# Reshaping a minibinder against BlaI, swap by swap

The target is BlaI, a transcriptional regulator from Mycobacterium tuberculosis, and the starting design is a 92-residue minibinder that meets it with its second and fourth helices.

Target sequence: MAKLTRLGDLERAVMDHLWSRTEPQTVRQVHEALSARRDLAYTTVMTVLQRLAKKNLVLQIRDDRAHRYAPVHGRDELVAGLMVDALAQAEDSGSRQAALVHFVERVGADEADALRRALAELEAGHGNRPPAGAATET

Starting binder sequence: SALGRIISKLIDLTEDFFRRLRRIREEGADMDEEELQEDIEFLEENFFWDFMDLLYSDDFIDSLIALGYSAGEVEDIIDDIIDARAAYVDSN

A model of the two together, with the target as the first chain:
Amino acid sequence: MAKLTRLGDLERAVMDHLWSRTEPQTVRQVHEALSARRDLAYTTVMTVLQRLAKKNLVLQIRDDRAHRYAPVHGRDELVAGLMVDALAQAEDSGSRQAALVHFVERVGADEADALRRALAELEAGHGNRPPAGAATET
Amino acid sequence: SALGRIISKLIDLTEDFFRRLRRIREEGADMDEEELQEDIEFLEENFFWDFMDLLYSDDFIDSLIALGYSAGEVEDIIDDIIDARAAYVDSN
Repeated sequence: MAKLTRLGDLERAVMDHLWSRTEPQTVRQVHEALSARRDLAYTTVMTVLQRLAKKNLVLQIRDDRAHRYAPVHGRDELVAGLMVDALAQAEDSGSRQAALVHFVERVGADEADALRRALAELEAGHGNRPPAGAATET
Repeated sequence: SALGRIISKLIDLTEDFFRRLRRIREEGADMDEEELQEDIEFLEENFFWDFMDLLYSDDFIDSLIALGYSAGEVEDIIDDIIDARAAYVDSN
């Protein structure tokens, strides 16, 4: 089961915040941003960020005053990876292909393009994932 | 045993954390409150990180699996310990 890659509501809110920023964020910055809509303890935000880092969804950048956290992958890369993992758990390739087609039909154009590229790499063999932080495609 | 060593390390980390926290509070009586809070938050951040490293270590996980826990049960145990640690720190 994909429980290590499934995000709960707070984990998703944290990731959404990190994806909205261009710079790595401290625990305090994330807590301040999320506390506008949620009653959150500081230690709860700290725990979520560190758990995401143990799941390799976030990178902790160590500092001598306050550590910073940044997403390892962009949103589209994470979505594509979760779909590939879920499809890999299907029992046969026919079920994988049909589920994949239905999913692509429902996602937005930008996400569909990212997913289509990831699938092309998978179909060309088996793949190493593209390097994280690689150049923007032109 | 590997489990016993991990539990001992968790206890040692926790005792060290509270000893350092008490020292920061005692020495911080003259400090600016914001600086004091930042020092405490940094201590907490490093303590929580090291604590999680032990819980997610192969030694701890493999020890629990060897005792007969499923992967899902191991994850639940780790979550429960993390919650208990947070509650204990927040109450002290």

Helix 2 makes most of the contact. The binder's Phe42 rests on a target loop running from Asp64 to His67, while its Phe48, Trp49, Met52 and Tyr56 lie along a target helix from Thr43 to Lys54. Around them, the binder's Glu41 and Asp53 form salt bridges with the target's Arg28 and Lys54. From helix 4, Asp79 pairs with the target's Arg51, and Arg85 and Asp90 hydrogen bond to target threonines.

Every structure and every change in binding described here is predicted computationally, and none is confirmed by measurement. Each step applies one or two swaps to the working design, meaning the best binder so far.

## Step 1: M52I

M52I seems to diminish predicted affinity. The binder's Met52, in helix 2, lies against the target's Thr47, Gln50 and Lys54, whereas isoleucine reaches only Lys54. Both side chains are hydrophobic, so the likely problem is shape: a shorter, branched residue cannot stretch along the target helix as methionine does. Met52 stays.

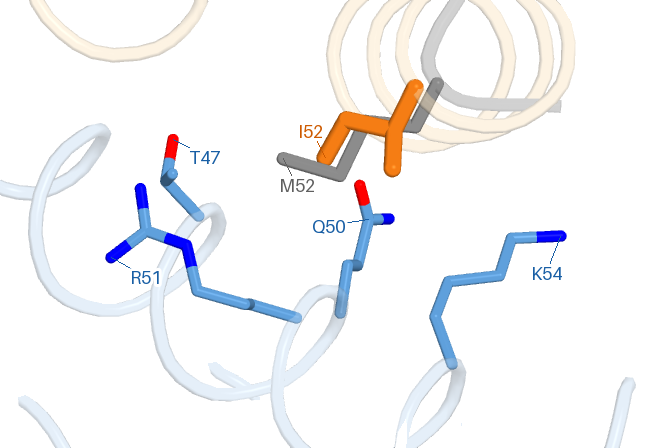
M52I, with the old side chain in gray, the new one in orange and the target's Thr47, Gln50, Arg51 and Lys54 in blue. Each close-up shows one of several predicted models, with close polar atoms joined by dashes; some don't hold up in repeat predictions, and the text doesn't count them.

## Step 2: F42D

The modelled grip of the F42D variant on the target loosens sharply. The binder's Phe42 had covered the target loop from Asp64 to His67, and with aspartate there the binder can no longer be placed reliably. Removing a broad ring and putting a negative charge near the target's Asp64 could both contribute. The swap is dropped.

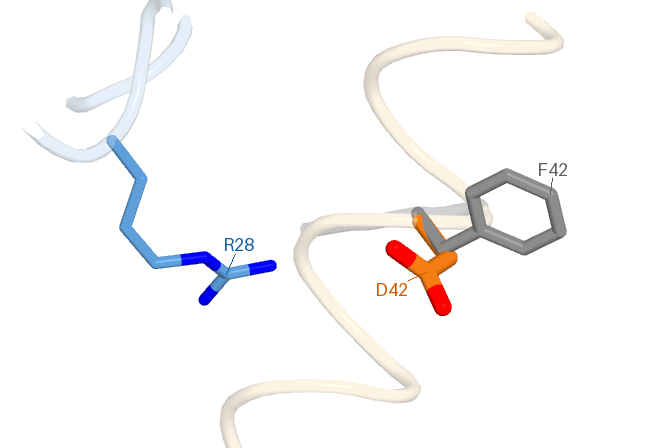
F42D, with the old binder overlaid on the new pose and the target's Arg28 drawn.

## Step 3: E45Q and Y56D

The predicted outcome of E45Q with Y56D for engagement of the target is a large loss. In the working design, Glu45 touches the target's Met46 and His67 and hydrogen bonds to its Tyr69, while Tyr56, farther along helix 2, leans on the target's Lys54. The variant has no dependable binding position, so neither new contacts nor blame can be assigned. Both swaps are discarded.

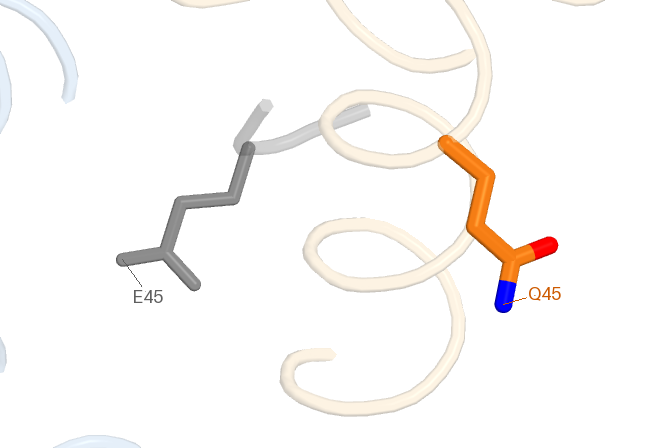
E45Q, with the old binder overlaid on the new pose and no target residue near enough to draw.

## Step 4: W49L and D79Y

Looking at W49L with D79Y, the computed binding verdict is strongly unfavorable. The binder's Trp49 had spread across the target's Gln50, Ala53, Lys54 and Gln60, and its Asp79 had paired with the target's Arg51. The swaps take a large ring from helix 2 and a charge from helix 4, leaving the binder's placement uncertain. Either could be responsible, and neither is kept.

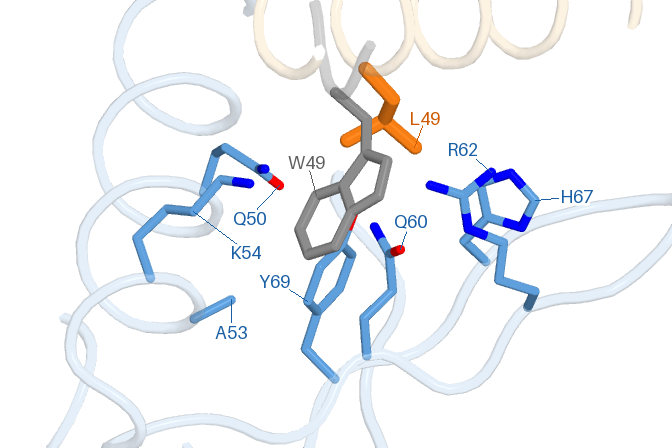
W49L among target residues including Gln50, Ala53, Lys54 and Gln60.

## Step 5: F42N

F42N appears to reduce predicted affinity. The binder's Asn42 hydrogen bonds to the backbone of the target's Arg65, but gives up the packing that phenylalanine had across that loop. The neutral amide costs less than aspartate, yet both results suggest that a small polar group is a poor substitute for the ring. Phe42 remains.

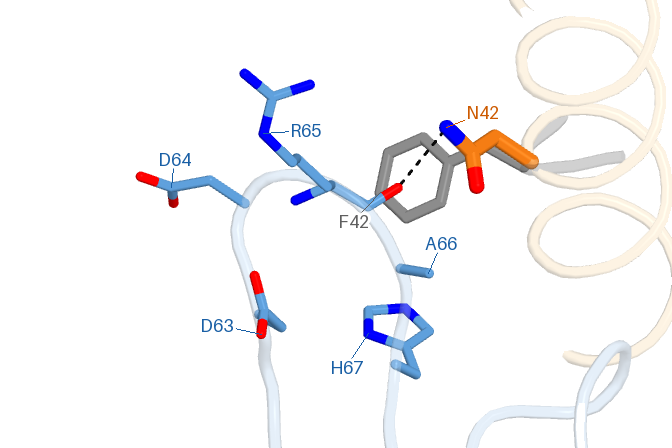
F42N beside the target's Asp63, Asp64, Arg65, Ala66 and His67.

## Step 6: M52R

The M52R variant's predicted hold on the target becomes far weaker. Methionine had fitted against the target's Thr47, Gln50 and Lys54, and with arginine no convincing arrangement of the complex emerges. Arginine has the length that isoleucine lacks, but it would bring a positive charge close to the target's Arg51 and Lys54. The site probably needs both reach and nonpolar character, so the working design keeps methionine.

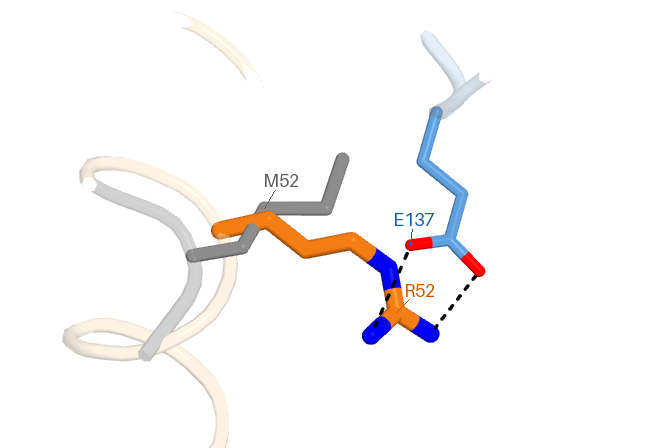
M52R, with the old binder overlaid on the new pose and the target's Glu137 drawn.

## Step 7: W49Y

For W49Y, the expected effect on target engagement is a loss. The binder's Tyr49 retains the backbone hydrogen bond to the target's Gln50 and still lies against its Lys54 and Gln60, but no longer packs with its Gln50 or Ala53. Being aromatic is apparently not enough here, and tryptophan's larger double ring seems to matter. The swap is set aside.

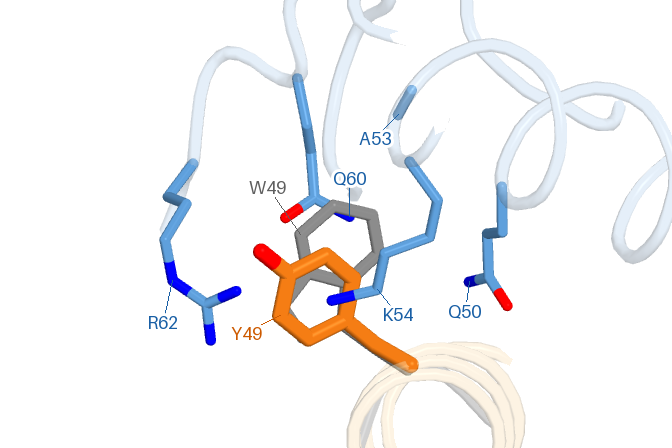
W49Y with the target's Gln50, Ala53, Lys54, Gln60 and Arg62.

## Step 8: E38Y and I82Q

On E38Y with I82Q, the predicted binding verdict is roughly neutral. In helix 2, Glu38 has no lasting contact with the target, while tyrosine hydrogen bonds to the target's Arg28 and lies against both that residue and Arg65. In helix 4, position 82 only grazes the target's Thr47 and Arg51, before and after.

The added contacts bring no clear gain, perhaps because the binder's Met52 also slips off the target's Thr47. The working design is unchanged.

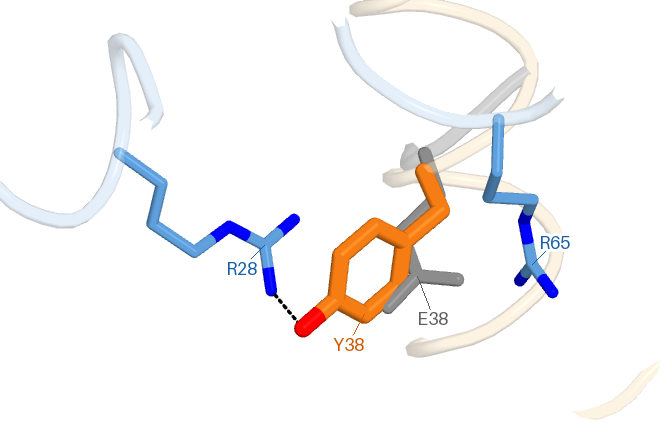
E38Y with the target's Arg28 and Arg65.

## Step 9: E41Y and D79Y

E41Y with D79Y seems to cut computed affinity severely. The binder's Glu41 and Asp79 had formed salt bridges with the target's Arg28 and Arg51, and the variant gives no trustworthy picture of the complex. Tyrosine cannot replace that charge pairing, which may explain the result. D79Y also features in step 4, but a partner swap clouds its role each time. Both acids stay.

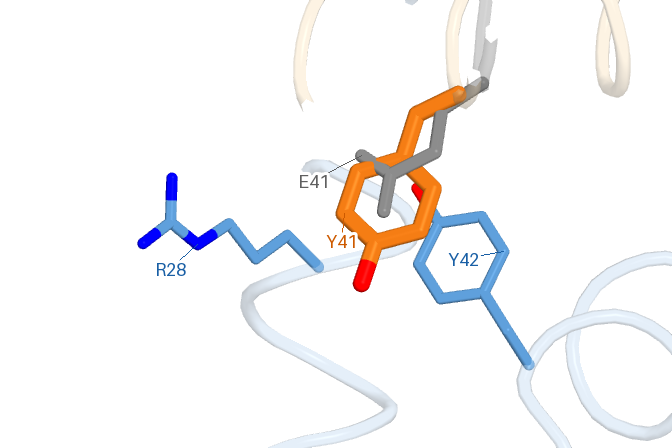
E41Y with the target's Arg28 and Tyr42.

## Step 10: N46E and A71E

With N46E and A71E, the binder's modelled grip tightens. In helix 2, Asn46 had hydrogen bonded to the target's Arg62 and His67. Glutamate keeps the histidine bond and makes a salt bridge with the arginine. In helix 4, position 71 has no regular target contact in either form, although the binder's nearby Glu75 now pairs with the target's Lys55.

Extra negative charge plausibly suits this basic surface, but the credit cannot be divided between the swaps. Both enter the working design.

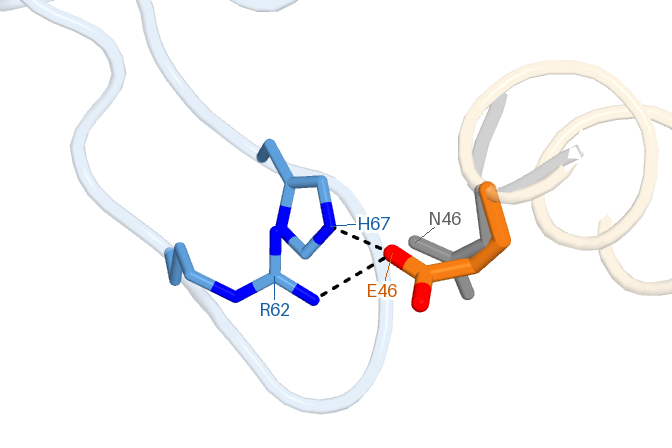
N46E with the target's Arg62 and His67.

## Step 11: A86V

The predicted outcome of A86V for engagement of the target is an improvement. Ala86, in helix 4, only brushes the target's Thr43 and Thr47, whereas valine packs against both. Its extra methyl groups probably fill a small gap beside the threonines, enough to outweigh the lost contact between the binder's Phe48 and the target's Met46. Val86 is carried forward.

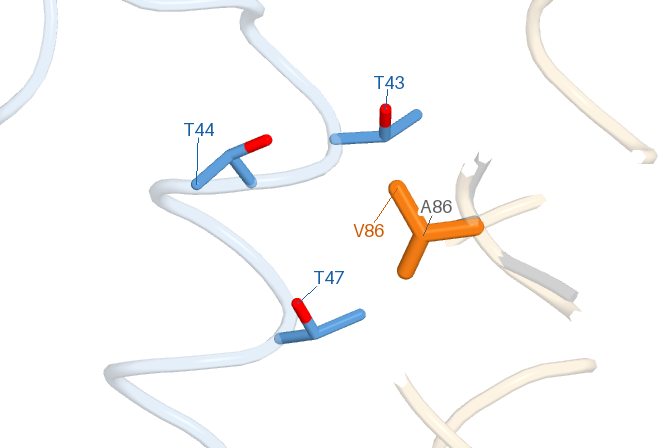
A86V with the target's Thr43, Thr44 and Thr47.

## Step 12: E38W and D79W

Looking at E38W with D79W, the modelled binding verdict is unfavorable. The binder's Trp38 lies against the target's Arg28 and Arg65, where glutamate had only skimmed the latter. Its Trp79 still touches the target's Arg51, but without aspartate's salt bridge, and the pairing of the binder's Glu75 with the target's Lys55 disappears too. Added bulk may not repay the lost charge interactions. Neither swap is adopted.

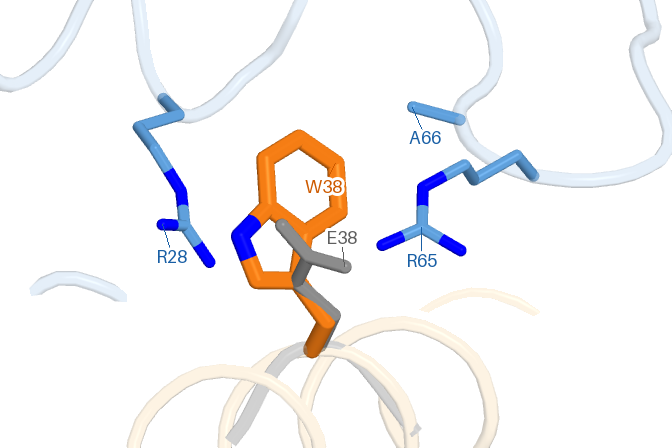
E38W with the target's Arg28, Arg65 and Ala66.

## Step 13: E38N and W49T

E38N with W49T appears to lower predicted affinity. The binder's Asn38 makes no consistent contact, where glutamate had made little. Its Thr49 hydrogen bonds to the target's Gln50 and Gln60 but loses tryptophan's broad packing, and its Glu46 lets go of the target's Arg62 and His67. Given W49Y, the missing ring is the likelier cause, though this pair cannot establish that. Both swaps are dropped.

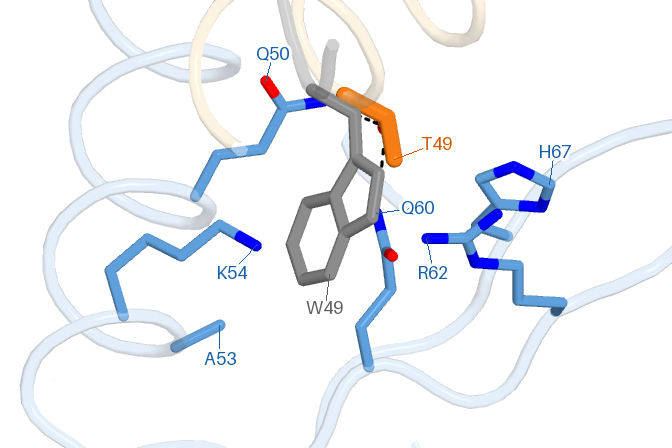
W49T among target residues including Gln50, Ala53, Lys54 and Gln60.

## Step 14: E46Y and V86L

The computed grip of the variant with E46Y and V86L loosens greatly. The binder's Tyr46 rests on the target's His67, giving up glutamate's hydrogen bond there and its salt bridge to the target's Arg62. Leu86 keeps valine's contacts and adds the target's Thr44, but the binder's Met52 and Ile82 both lose touch with the target's Arg51.

The lost charge, an oversized leucine or both could be at fault. The working design retains Glu46 and Val86.

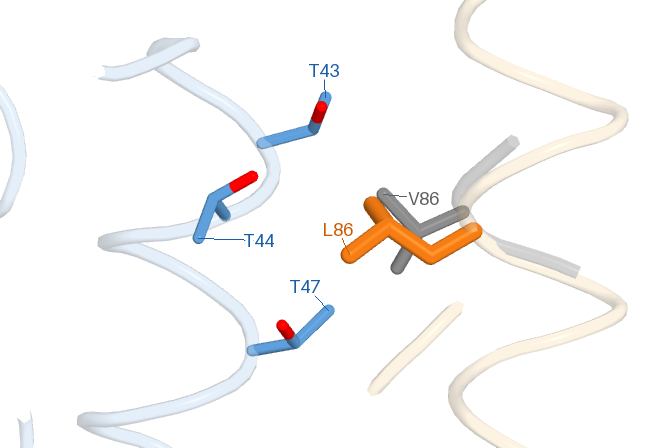
V86L with the target's Thr43, Thr44 and Thr47.

## Step 15: E44K

For target engagement, the predicted result of E44K is a large loss. Position 44, in helix 2, touches the target's Met46 as either glutamate or lysine, so its own contacts do not explain the drop. Elsewhere, a salt bridge between the binder's Asp83 and the target's Arg51 is lost. One possibility is that a positive charge is unwelcome facing such an arginine-rich surface. Lysine is not kept.

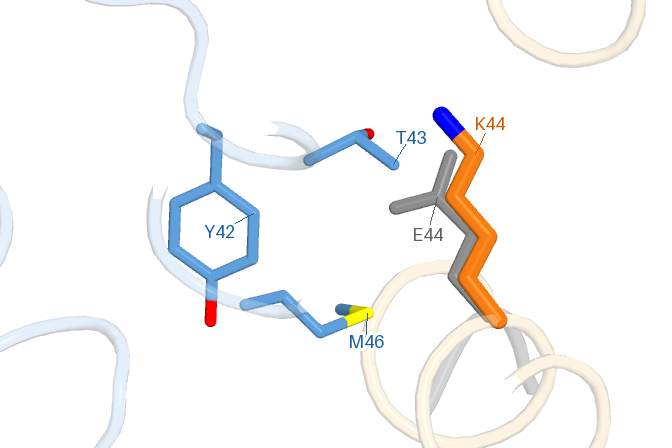
E44K with the target's Tyr42, Thr43 and Met46.

## Step 16: E44Q and D53S

For E44Q with D53S, the computed binding verdict is about neutral. The binder's Gln44 lies against the target's Met46 as glutamate does, and its Ser53 holds the target's Lys54 by a hydrogen bond in place of a salt bridge. Both acids may be dispensable, or small opposing effects may cancel. The working design stays as it is.

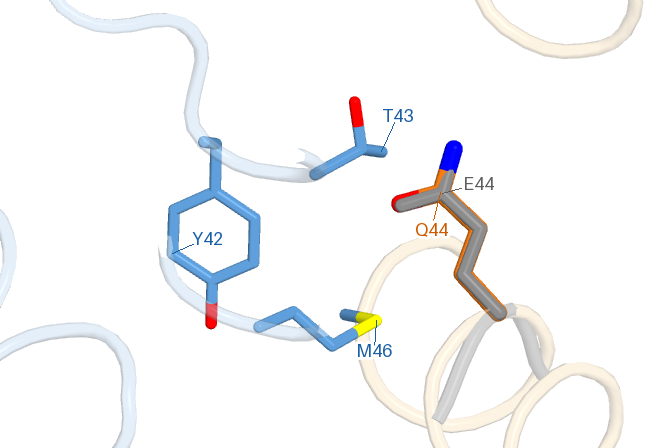
E44Q with the target's Tyr42, Thr43 and Met46.

## Step 17: E44Q and R85K

E44Q with R85K seems to enhance predicted affinity slightly. The binder's Gln44 again preserves the contact with the target's Met46. In helix 4, Arg85 has by now lost its initial hydrogen bond to the target's Thr47, and lysine finds no stable partner on the target either. The contacts do not explain the small gain, and neither swap is tested alone. Both are kept.

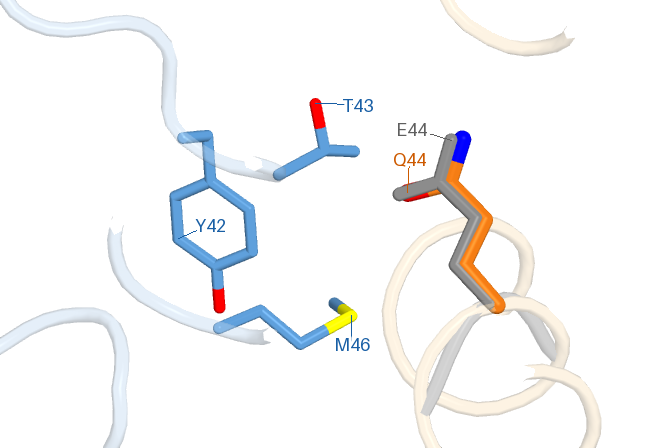
E44Q shown alongside the target's Tyr42, Thr43 and Met46.

## The final design

The best design carries E44Q, N46E, A71E, R85K and A86V. It is predicted to bind far better than the starting design, and its interface is modelled with confidence.

Final binder sequence: SALGRIISKLIDLTEDFFRRLRRIREEGADMDEEELQEDIEFLQEEFFWDFMDLLYSDDFIDSLIALGYSEGEVEDIIDDIIDAKVAYVDSN

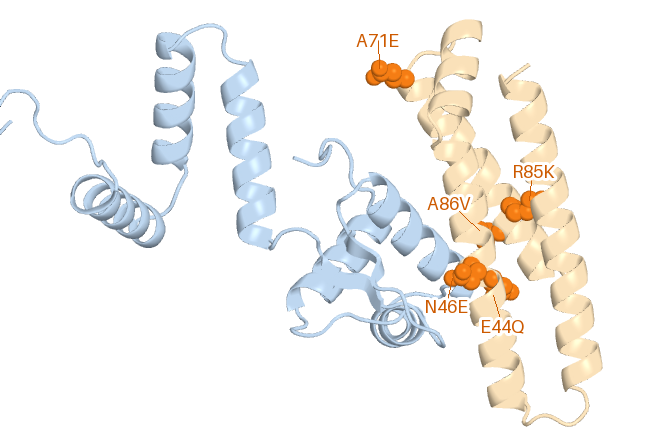
The whole final complex, with the target in pale blue, the binder in pale orange and side chains that differ from the start as orange spheres.

## What BlaI wants from a binder

The predictions favor large hydrophobic side chains along helix 2: phenylalanine at 42 against the target's Asp64 to His67 loop, tryptophan at 49 over its Gln50, Ala53, Lys54 and Gln60, and a long, uncharged methionine at 52. Single swaps support each choice. On helix 4, they favor valine over alanine at 86, beside the target's Thr43 and Thr47. Leucine there appears only in a pair that fares much worse.

Around that core, the predictions favor acids facing the target's basic residues. In the final model, the binder's Glu41 meets the target's Arg28, Glu75 meets its Lys55, and Asp79 and Asp83 meet its Arg51. Glutamate also looks suitable at binder position 46, although the final model shows only its bond to the target's His67. The evidence for these acids comes from contacts and paired swaps, so it is less direct. Binder positions 38, 53, 82 and 85 appear more tolerant, and 44 accepts neutral glutamine.

The predictions argue against shrinking the rings at binder positions 42 and 49, placing a positive charge at 44 or 52 and, more tentatively, trading salt-bridging acids for bulky aromatics.